A minibinder against a putative oxidoreductase from Pseudomonadota

Target oxidoreductase: MISTASVAAYDGQIGQAAYAASKGGIVGMTLPIARDLARNGIRNMTIAPGIFGTPMLFGMPQEVQDALAAGVPFPSRLGTPQDYAKLACHIVENDMLNGEVIRLDGAIRLAPK

Starting binder, 89 residues: GLWEKFKKVTDEVGEEIFEQLMEAREDPDKQKATVAKMNKKLSKLNVKSKRMKSYPFEYAQMYGMFKKMGDEEALKMFDKVMEKKVLNQ

Predicted complex (target, then binder):
Amino acid sequence: MISTASVAAYDGQIGQAAYAASKGGIVGMTLPIARDLARNGIRNMTIAPGIFGTPMLFGMPQEVQDALAAGVPFPSRLGTPQDYAKLACHIVENDMLNGEVIRLDGAIRLAPK
Amino acid sequence: GLWEKFKKVTDEVGEEIFEQLMEAREDPDKQKATVAKMNKKLSKLNVKSKRMKSYPFEYAQMYGMFKKMGDEEALKMFDKVMEKKVLNQ
């Protein structure tokens, strides 16, 4: 099983208390669920994306998109579905990844606002 | 073949069973019942290892997510990996 959290579980911004709590719940339950299901042969992993390109984000002014991309230390761009897919594929291929949360975020740390 | 049987079982296991496990995360009896339902559906596969039981969940979740995102390249990449892992069982 692979769940999607968010970097907002760690770096929650002003106005994100409920969102951060929901994603923090996914982070917090990752390890205990992995332990609960281990006898059934079911692994549990969580990916916490940074700022990824979404249809909603692409509907914003280009200036906003560029500013968000510039906030990513490296590779200085929005995350893509291919970035996510590469990690998800590796999780499938590597059984030793179990009960862990991986930030996929280019080392971003969200500003307060 | 095995890949087609896997996709059929994955459709039956689906995102819905995963969501039920997440909703029941604080109730061990509900977790056991959901896993039992999943294992009954997985019995349609000639499963030889515990790892094969994890693949239907991983496939259903990621396939649904990549399809909703509308990214065909991500979907193809994941689908190739899953087919290879299933056929190597």

The site comprised the target's N-terminal strand, a helical face around Met29 and Ile33, the loop from Gly41 to Arg43, and the helix from Pro81 to Glu93, followed by Asp95. The starting binder engaged it mainly through helices 3 and 4. All structures and binding outcomes were computed, not measured. Every replacement was made in the binder, on the running best at the time.

Trial 1. The Phe18Tyr, Gln20Glu, Glu58Tyr, Met82Phe variant was predicted to bind more tightly than the starting design and became the running best. In helix 3, Tyr58 gave up glutamate's salt bridge to target Arg43 and contact with target Ile2. It hydrogen-bonded to the Arg43 backbone instead and still packed against target Met1 and Val92, a setting plausibly suited to a ring with a polar tip. Phe82 kept the contact with target Val92, Tyr18 lost the one with target Met1, and position 20 remained uninvolved. No replacement could be credited alone.

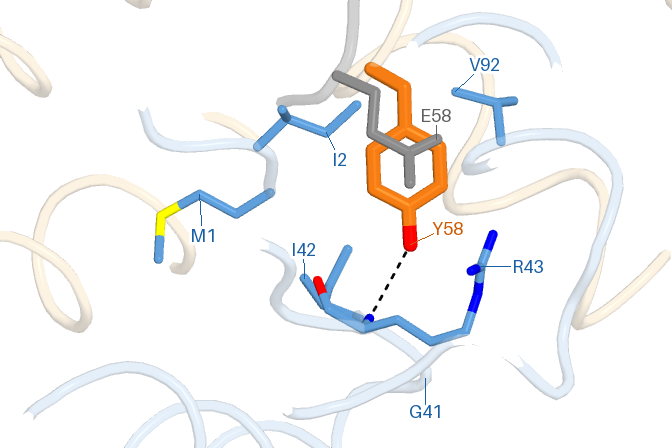
Glu58Tyr beside target Met1, Arg43 and Val92, with the old side chain gray, the new one orange and target residues blue. Each close-up shows one of several predicted models, with close polar atoms joined by dashes; the text counts only contacts that most of the models share.

Trial 2. Modelled with the target, the Tyr55Phe, Phe57Tyr, Phe66Tyr, Asp71Asn variant appeared a much weaker binder and could not be placed reliably. In helix 3, Phe57 had rested on target Met1, and Phe66 on target Pro81, Tyr84 and Ala85, so added hydroxyls may have been awkward to bury. Tyr55 had contacted target Val92, while Asp71 was peripheral.

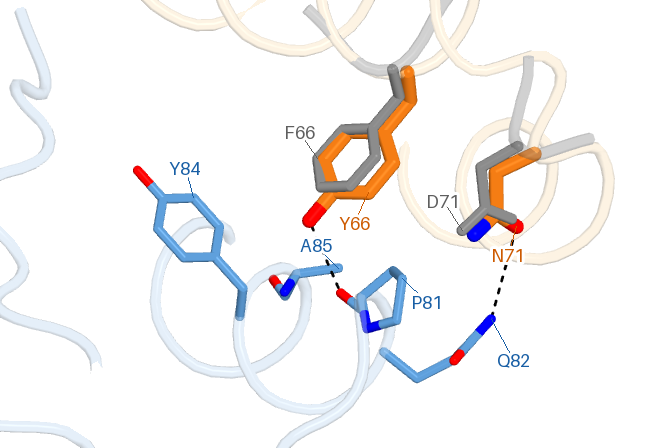
Phe66Tyr and Asp71Asn with target Pro81, Gln82, Tyr84 and Ala85.

Trial 3. For Pro28Phe, Asn39Phe, Phe57Val, Glu73Leu, predicted affinity was far lower than for the running best. No dependable binding arrangement emerged. A large ring replacing Pro28 of helix 2 may have crowded target Met29 and Ile33, and valine may have been too short to reach target Met1. Asn39 and Glu73 had only grazed the target.

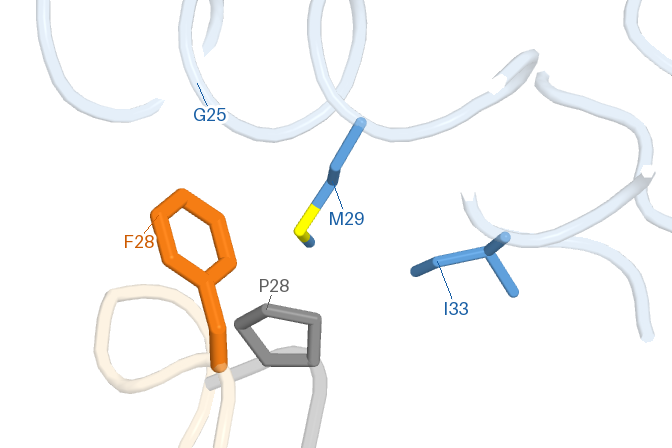
Pro28Phe with target Gly25, Met29 and Ile33.

Trial 4. Arg25Trp, Met65Lys, Val81Leu was a large predicted setback, leaving the binder's position uncertain. Tryptophan removed a positive charge near target Lys23 but added bulk to helix 1. Lysine put a charge where Met65 had packed against target Tyr84, and leucine enlarged a side chain already touching target Cys89 and Glu93. Any of these could have been responsible.

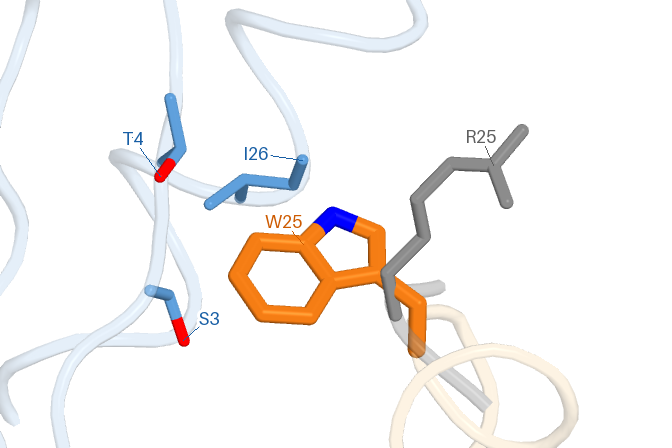
Arg25Trp, laid onto the earlier design's pose, with target Ser3, Thr4 and Ile26.

Trial 5. The Asn39Met variant was predicted to bind more tightly and became the running best. Asparagine in helix 2 had scarcely reached target Ile42, whereas methionine packed against it, as did binder Tyr58. The longer, flexible, nonpolar side chain probably covered this hydrophobic residue better, outweighing the loss of binder Ser54's hydrogen bond to the target Gly41 backbone.

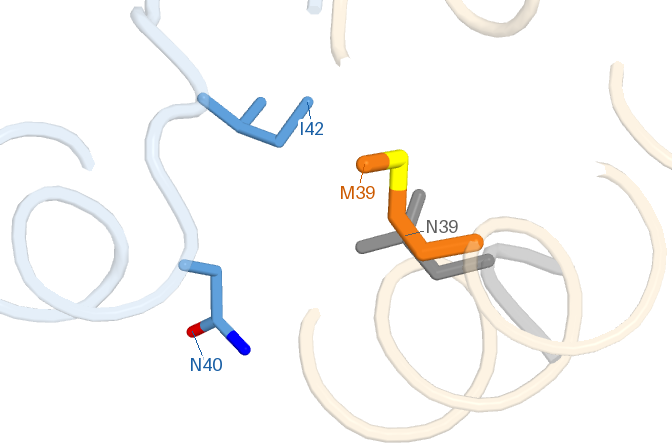
Asn39Met with target Asn40 and Ile42.

Trial 6. In the model, Arg51Ala seemed no different as a binder, and it was not retained. Alanine in helix 3 lost the salt bridge and most contact with target Asp95, while binder Tyr58 gained packing against target Arg43. The ion pair apparently contributed little net benefit.

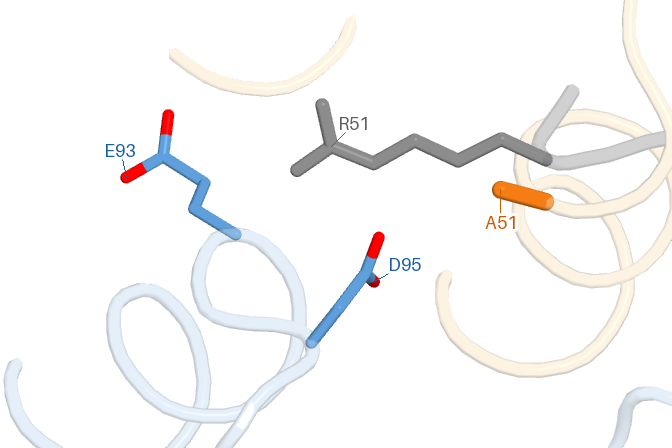
Arg51Ala with target Glu93 and Asp95.

Trial 7. With Met39Glu, Tyr55Leu, Phe78Met, computed affinity was much lower. The complex had no trustworthy geometry. Glutamate introduced charge where methionine had covered target Ile42, a plausible liability. Aromatic rings were also removed from beside target Val92 (Tyr55) and target Ala85, Ala88 and Cys89 (Phe78).

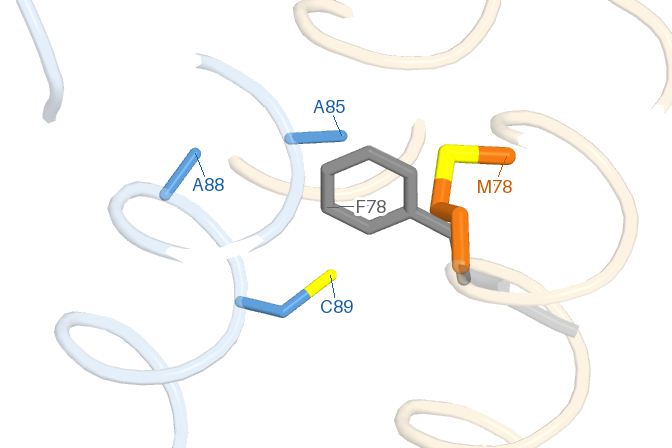
Phe78Met with target Ala85, Ala88 and Cys89.

Trial 8. Arg25Phe with Phe78Ile was a major predicted setback, without a credible docked position. As in trial 4, position 25 received an aromatic ring, which may have fitted poorly near target Lys23. Alternatively, β-branched isoleucine may have disturbed helix 4 where it faced target Ala85, Ala88 and Cys89.

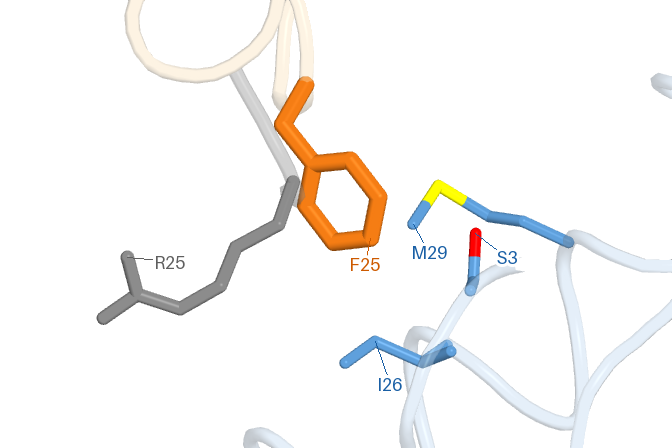
Arg25Phe with target Ser3, Ile26 and Met29.

Trial 9. The Arg51Gln, Phe57Val, Glu73Asp variant was predicted to bind far less tightly, and its placement was unresolved. Arg51's salt bridge had been dispensable in trial 6, and Glu73 hardly met target Gln82. Suspicion therefore fell on Phe57Val, shared with trial 3, which removed a ring covering target Met1 and Ile42.

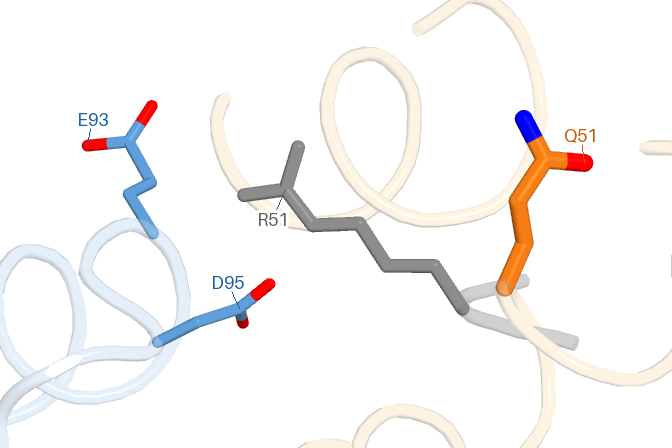
Arg51Gln, laid onto the earlier design's pose, with target Glu93 and Asp95.

Trial 10. The modelled Lys50Gln, Pro56Ala, Phe78Leu variant appeared a stronger binder and became the running best. Gln50 hydrogen-bonded to the target Asn40 backbone, where lysine had made no lasting contact, and binder Ser54 regained its bond to target Gly41. Ala56 lay off the interface, but removing proline may have steadied helix 3. Leu78 only brushed target Cys89, so phenylalanine's broader packing was not essential in this combination.

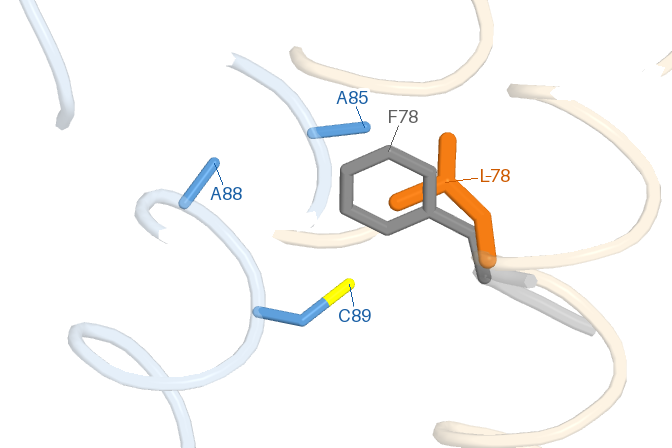
Phe78Leu with target Ala85, Ala88 and Cys89.

Trial 11. For Gln31His, predicted affinity was lower than for the running best. Histidine in helix 2 kept the contact with target Met1 and added target Ile33. However, binder Glu26 lost its hydrogen bond to target Ser22, and binder Pro28 and Lys32 lost packing against target Ile33 and Asp36, respectively. The ring may have displaced its neighbours, at a cost that new helix 1 contacts did not repay.

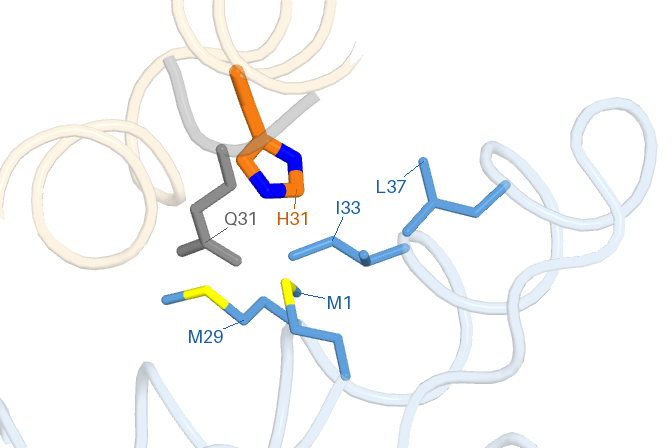
Gln31His with target Met1, Met29, Ile33 and Leu37.

Trial 12. Phe66Glu was a large predicted setback. Phenylalanine had packed against target Pro81 and Ala85, whereas glutamate made no persistent contact. Binder Met62 and Met69 also lost contacts with target Ile2 and Pro81, respectively. A carboxylate was presumably a poor match for this nonpolar patch.

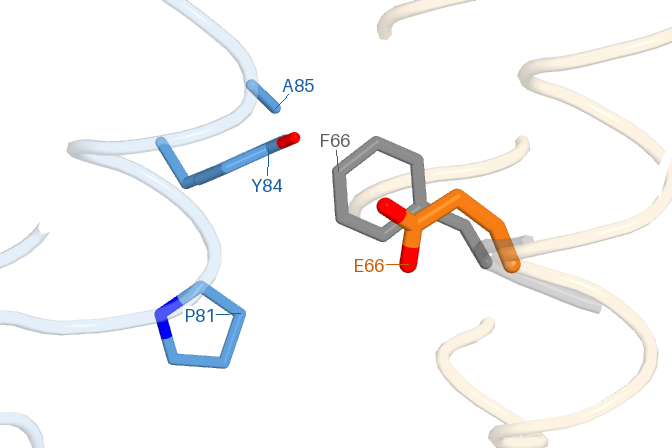
Phe66Glu with target Pro81, Tyr84 and Ala85.

Trial 13. The Arg25Gln, Tyr59Arg variant was predicted to bind more tightly and became the running best. Gln25 packed against target Ile26, which arginine had only skimmed; a slim, neutral side chain may have suited the vicinity of target Lys23. Position 59 made no steady contact before or after, but nearby binder Met62 gained target Cys89 and Val92, and Phe66 gained target Ala88. The two replacements were not separated.

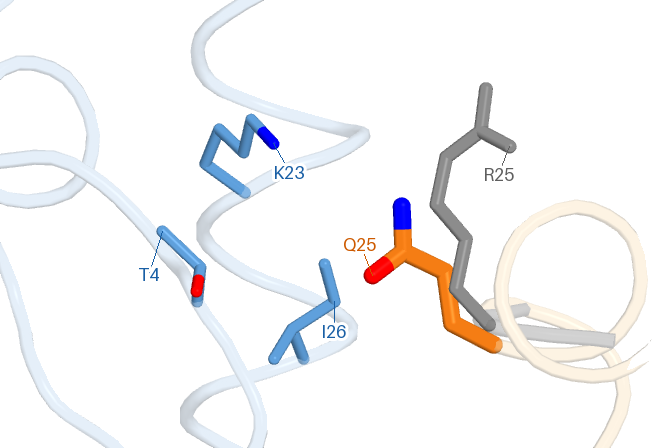
Arg25Gln with target Thr4, Lys23 and Ile26.

Trial 14. In complex, the modelled Lys32Leu, Met62Trp variant seemed a much weaker binder. Leu32 added packing against target Leu37 but forfeited the salt bridge to target Asp36. Trp62 kept target Ala88 but exchanged Cys89 and Val92 for Ile2 and Tyr84. Binder Tyr58, Phe66 and Met69 each lost a contact, suggesting that the indole crowded helix 3.

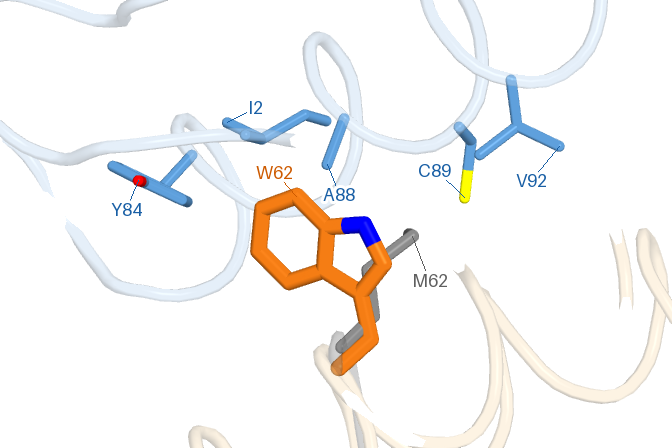
Met62Trp with target Ile2, Tyr84, Ala88, Cys89 and Val92.

Trial 15. With Met62Phe, Phe66Leu, Met77Ile, computed affinity was far lower. Phe62 traded target Cys89 for Ile2, Leu66 retained only target Ala85, and Ile77 in helix 4 traded target Cys89 for Gln82. All three remained hydrophobic, so shape was the likely problem.

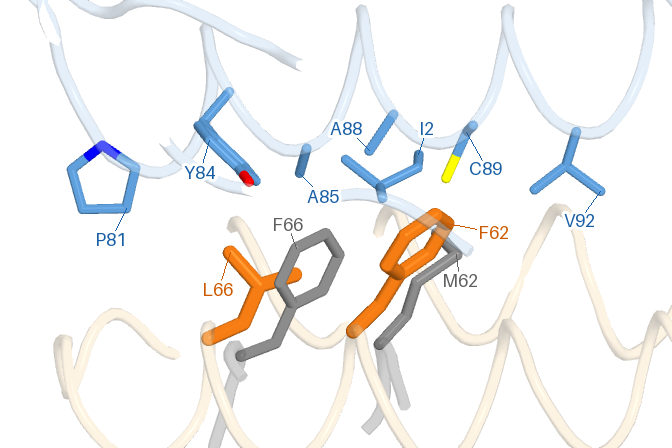
Met62Phe and Phe66Leu with target Ile2, Tyr84, Ala85, Ala88, Cys89 and Val92.

Trial 16. Glu26Val, Arg51Lys, Glu73Arg was a predicted setback. In the loop after helix 1, Val26 packed against target Ile26 but could not hydrogen-bond to target Ser22. Lys51 lost the salt bridge to target Asp95, and Arg73 still touched target Gln82. Given trial 6, the missing hydrogen bond seemed the likelier cost, though the charge reversal at position 73 could have contributed.

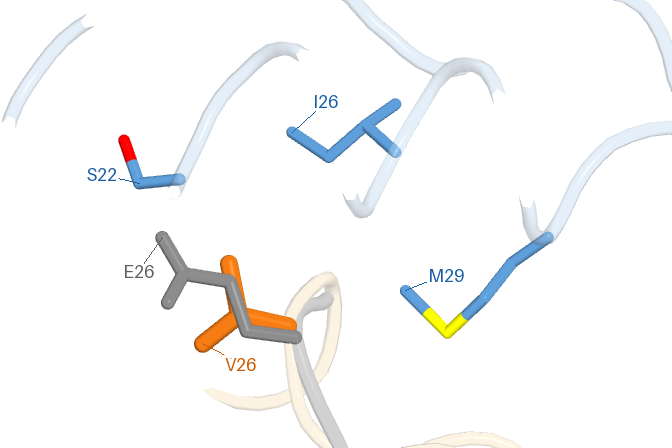
Glu26Val with target Ser22, Ile26 and Met29.

Trial 17. The Glu26Asn, Tyr55Phe variant was predicted to bind about as tightly as the running best and was not retained. Asn26 hydrogen-bonded to both the side chain and backbone of target Ser22, and Phe55 still packed against target Val92. Neither the negative charge nor the hydroxyl appeared necessary.

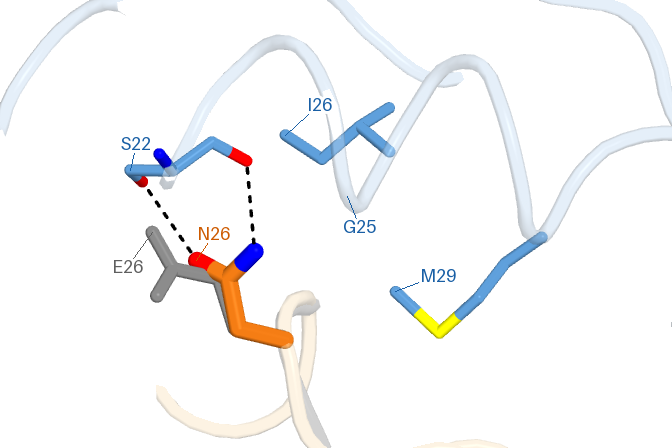
Glu26Asn with target Ser22, Gly25, Ile26 and Met29.

Trial 18. As modelled, the Glu26Asp, Gln50Leu, Asp71Ser variant seemed an equivalent binder, and the running best stood. Asp26 preserved the hydrogen bond to target Ser22, and Ser71 kept the contact with target Pro81. Leu50 exchanged a backbone hydrogen bond for packing against target Asn40 and Gly41, perhaps an even trade.

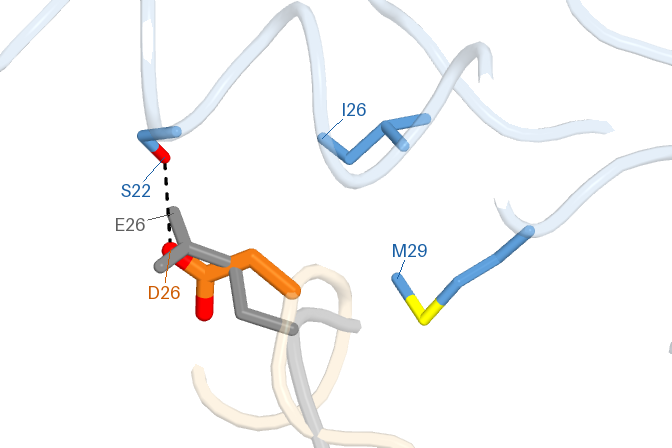
Glu26Asp with target Ser22, Ile26 and Met29.

The best design overall came from trial 13 and carried the replacements of trials 1, 5, 10 and 13. Its interface was modelled with confidence, and it was predicted to bind far more tightly than the starting design.

Final binder: GLWEKFKKVTDEVGEEIYEELMEAQEDPDKQKATVAKMMKKLSKLNVKSQRMKSYAFYRAQMYGMFKKMGDEEALKMLDKVFEKKVLNQ

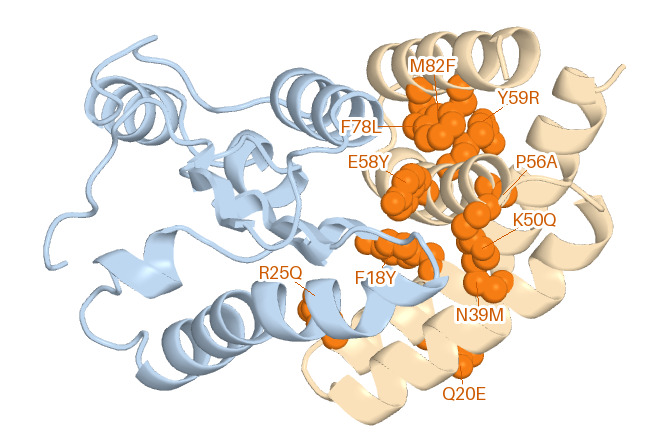
The final complex, with the target pale blue, the binder pale orange and side chains differing from the start as orange spheres.

The predictions favored a closely fitted hydrophobic interface centred on binder helix 3. Phe57, Tyr58 and Met39 covered target Ile42, with both rings also on target Met1. Flexible Met62 and Met77 and aromatic Phe66 lay along the target helix from Tyr84 to Val92, with an aromatic ring at position 55 beside Val92. The single replacements gave the clearest guidance: methionine over asparagine at 39, phenylalanine over glutamate at 66, and glutamine over histidine at 31.

At the binder's rim, the predictions favored neutral glutamine at 25 and a side chain at 26 able to hydrogen-bond to target Ser22, whereas the salt bridge to target Asp95 was optional. They argued against charge on the nonpolar patches and, from combined replacements only, against rings at 25 or 62 and smaller side chains at 57 or 66.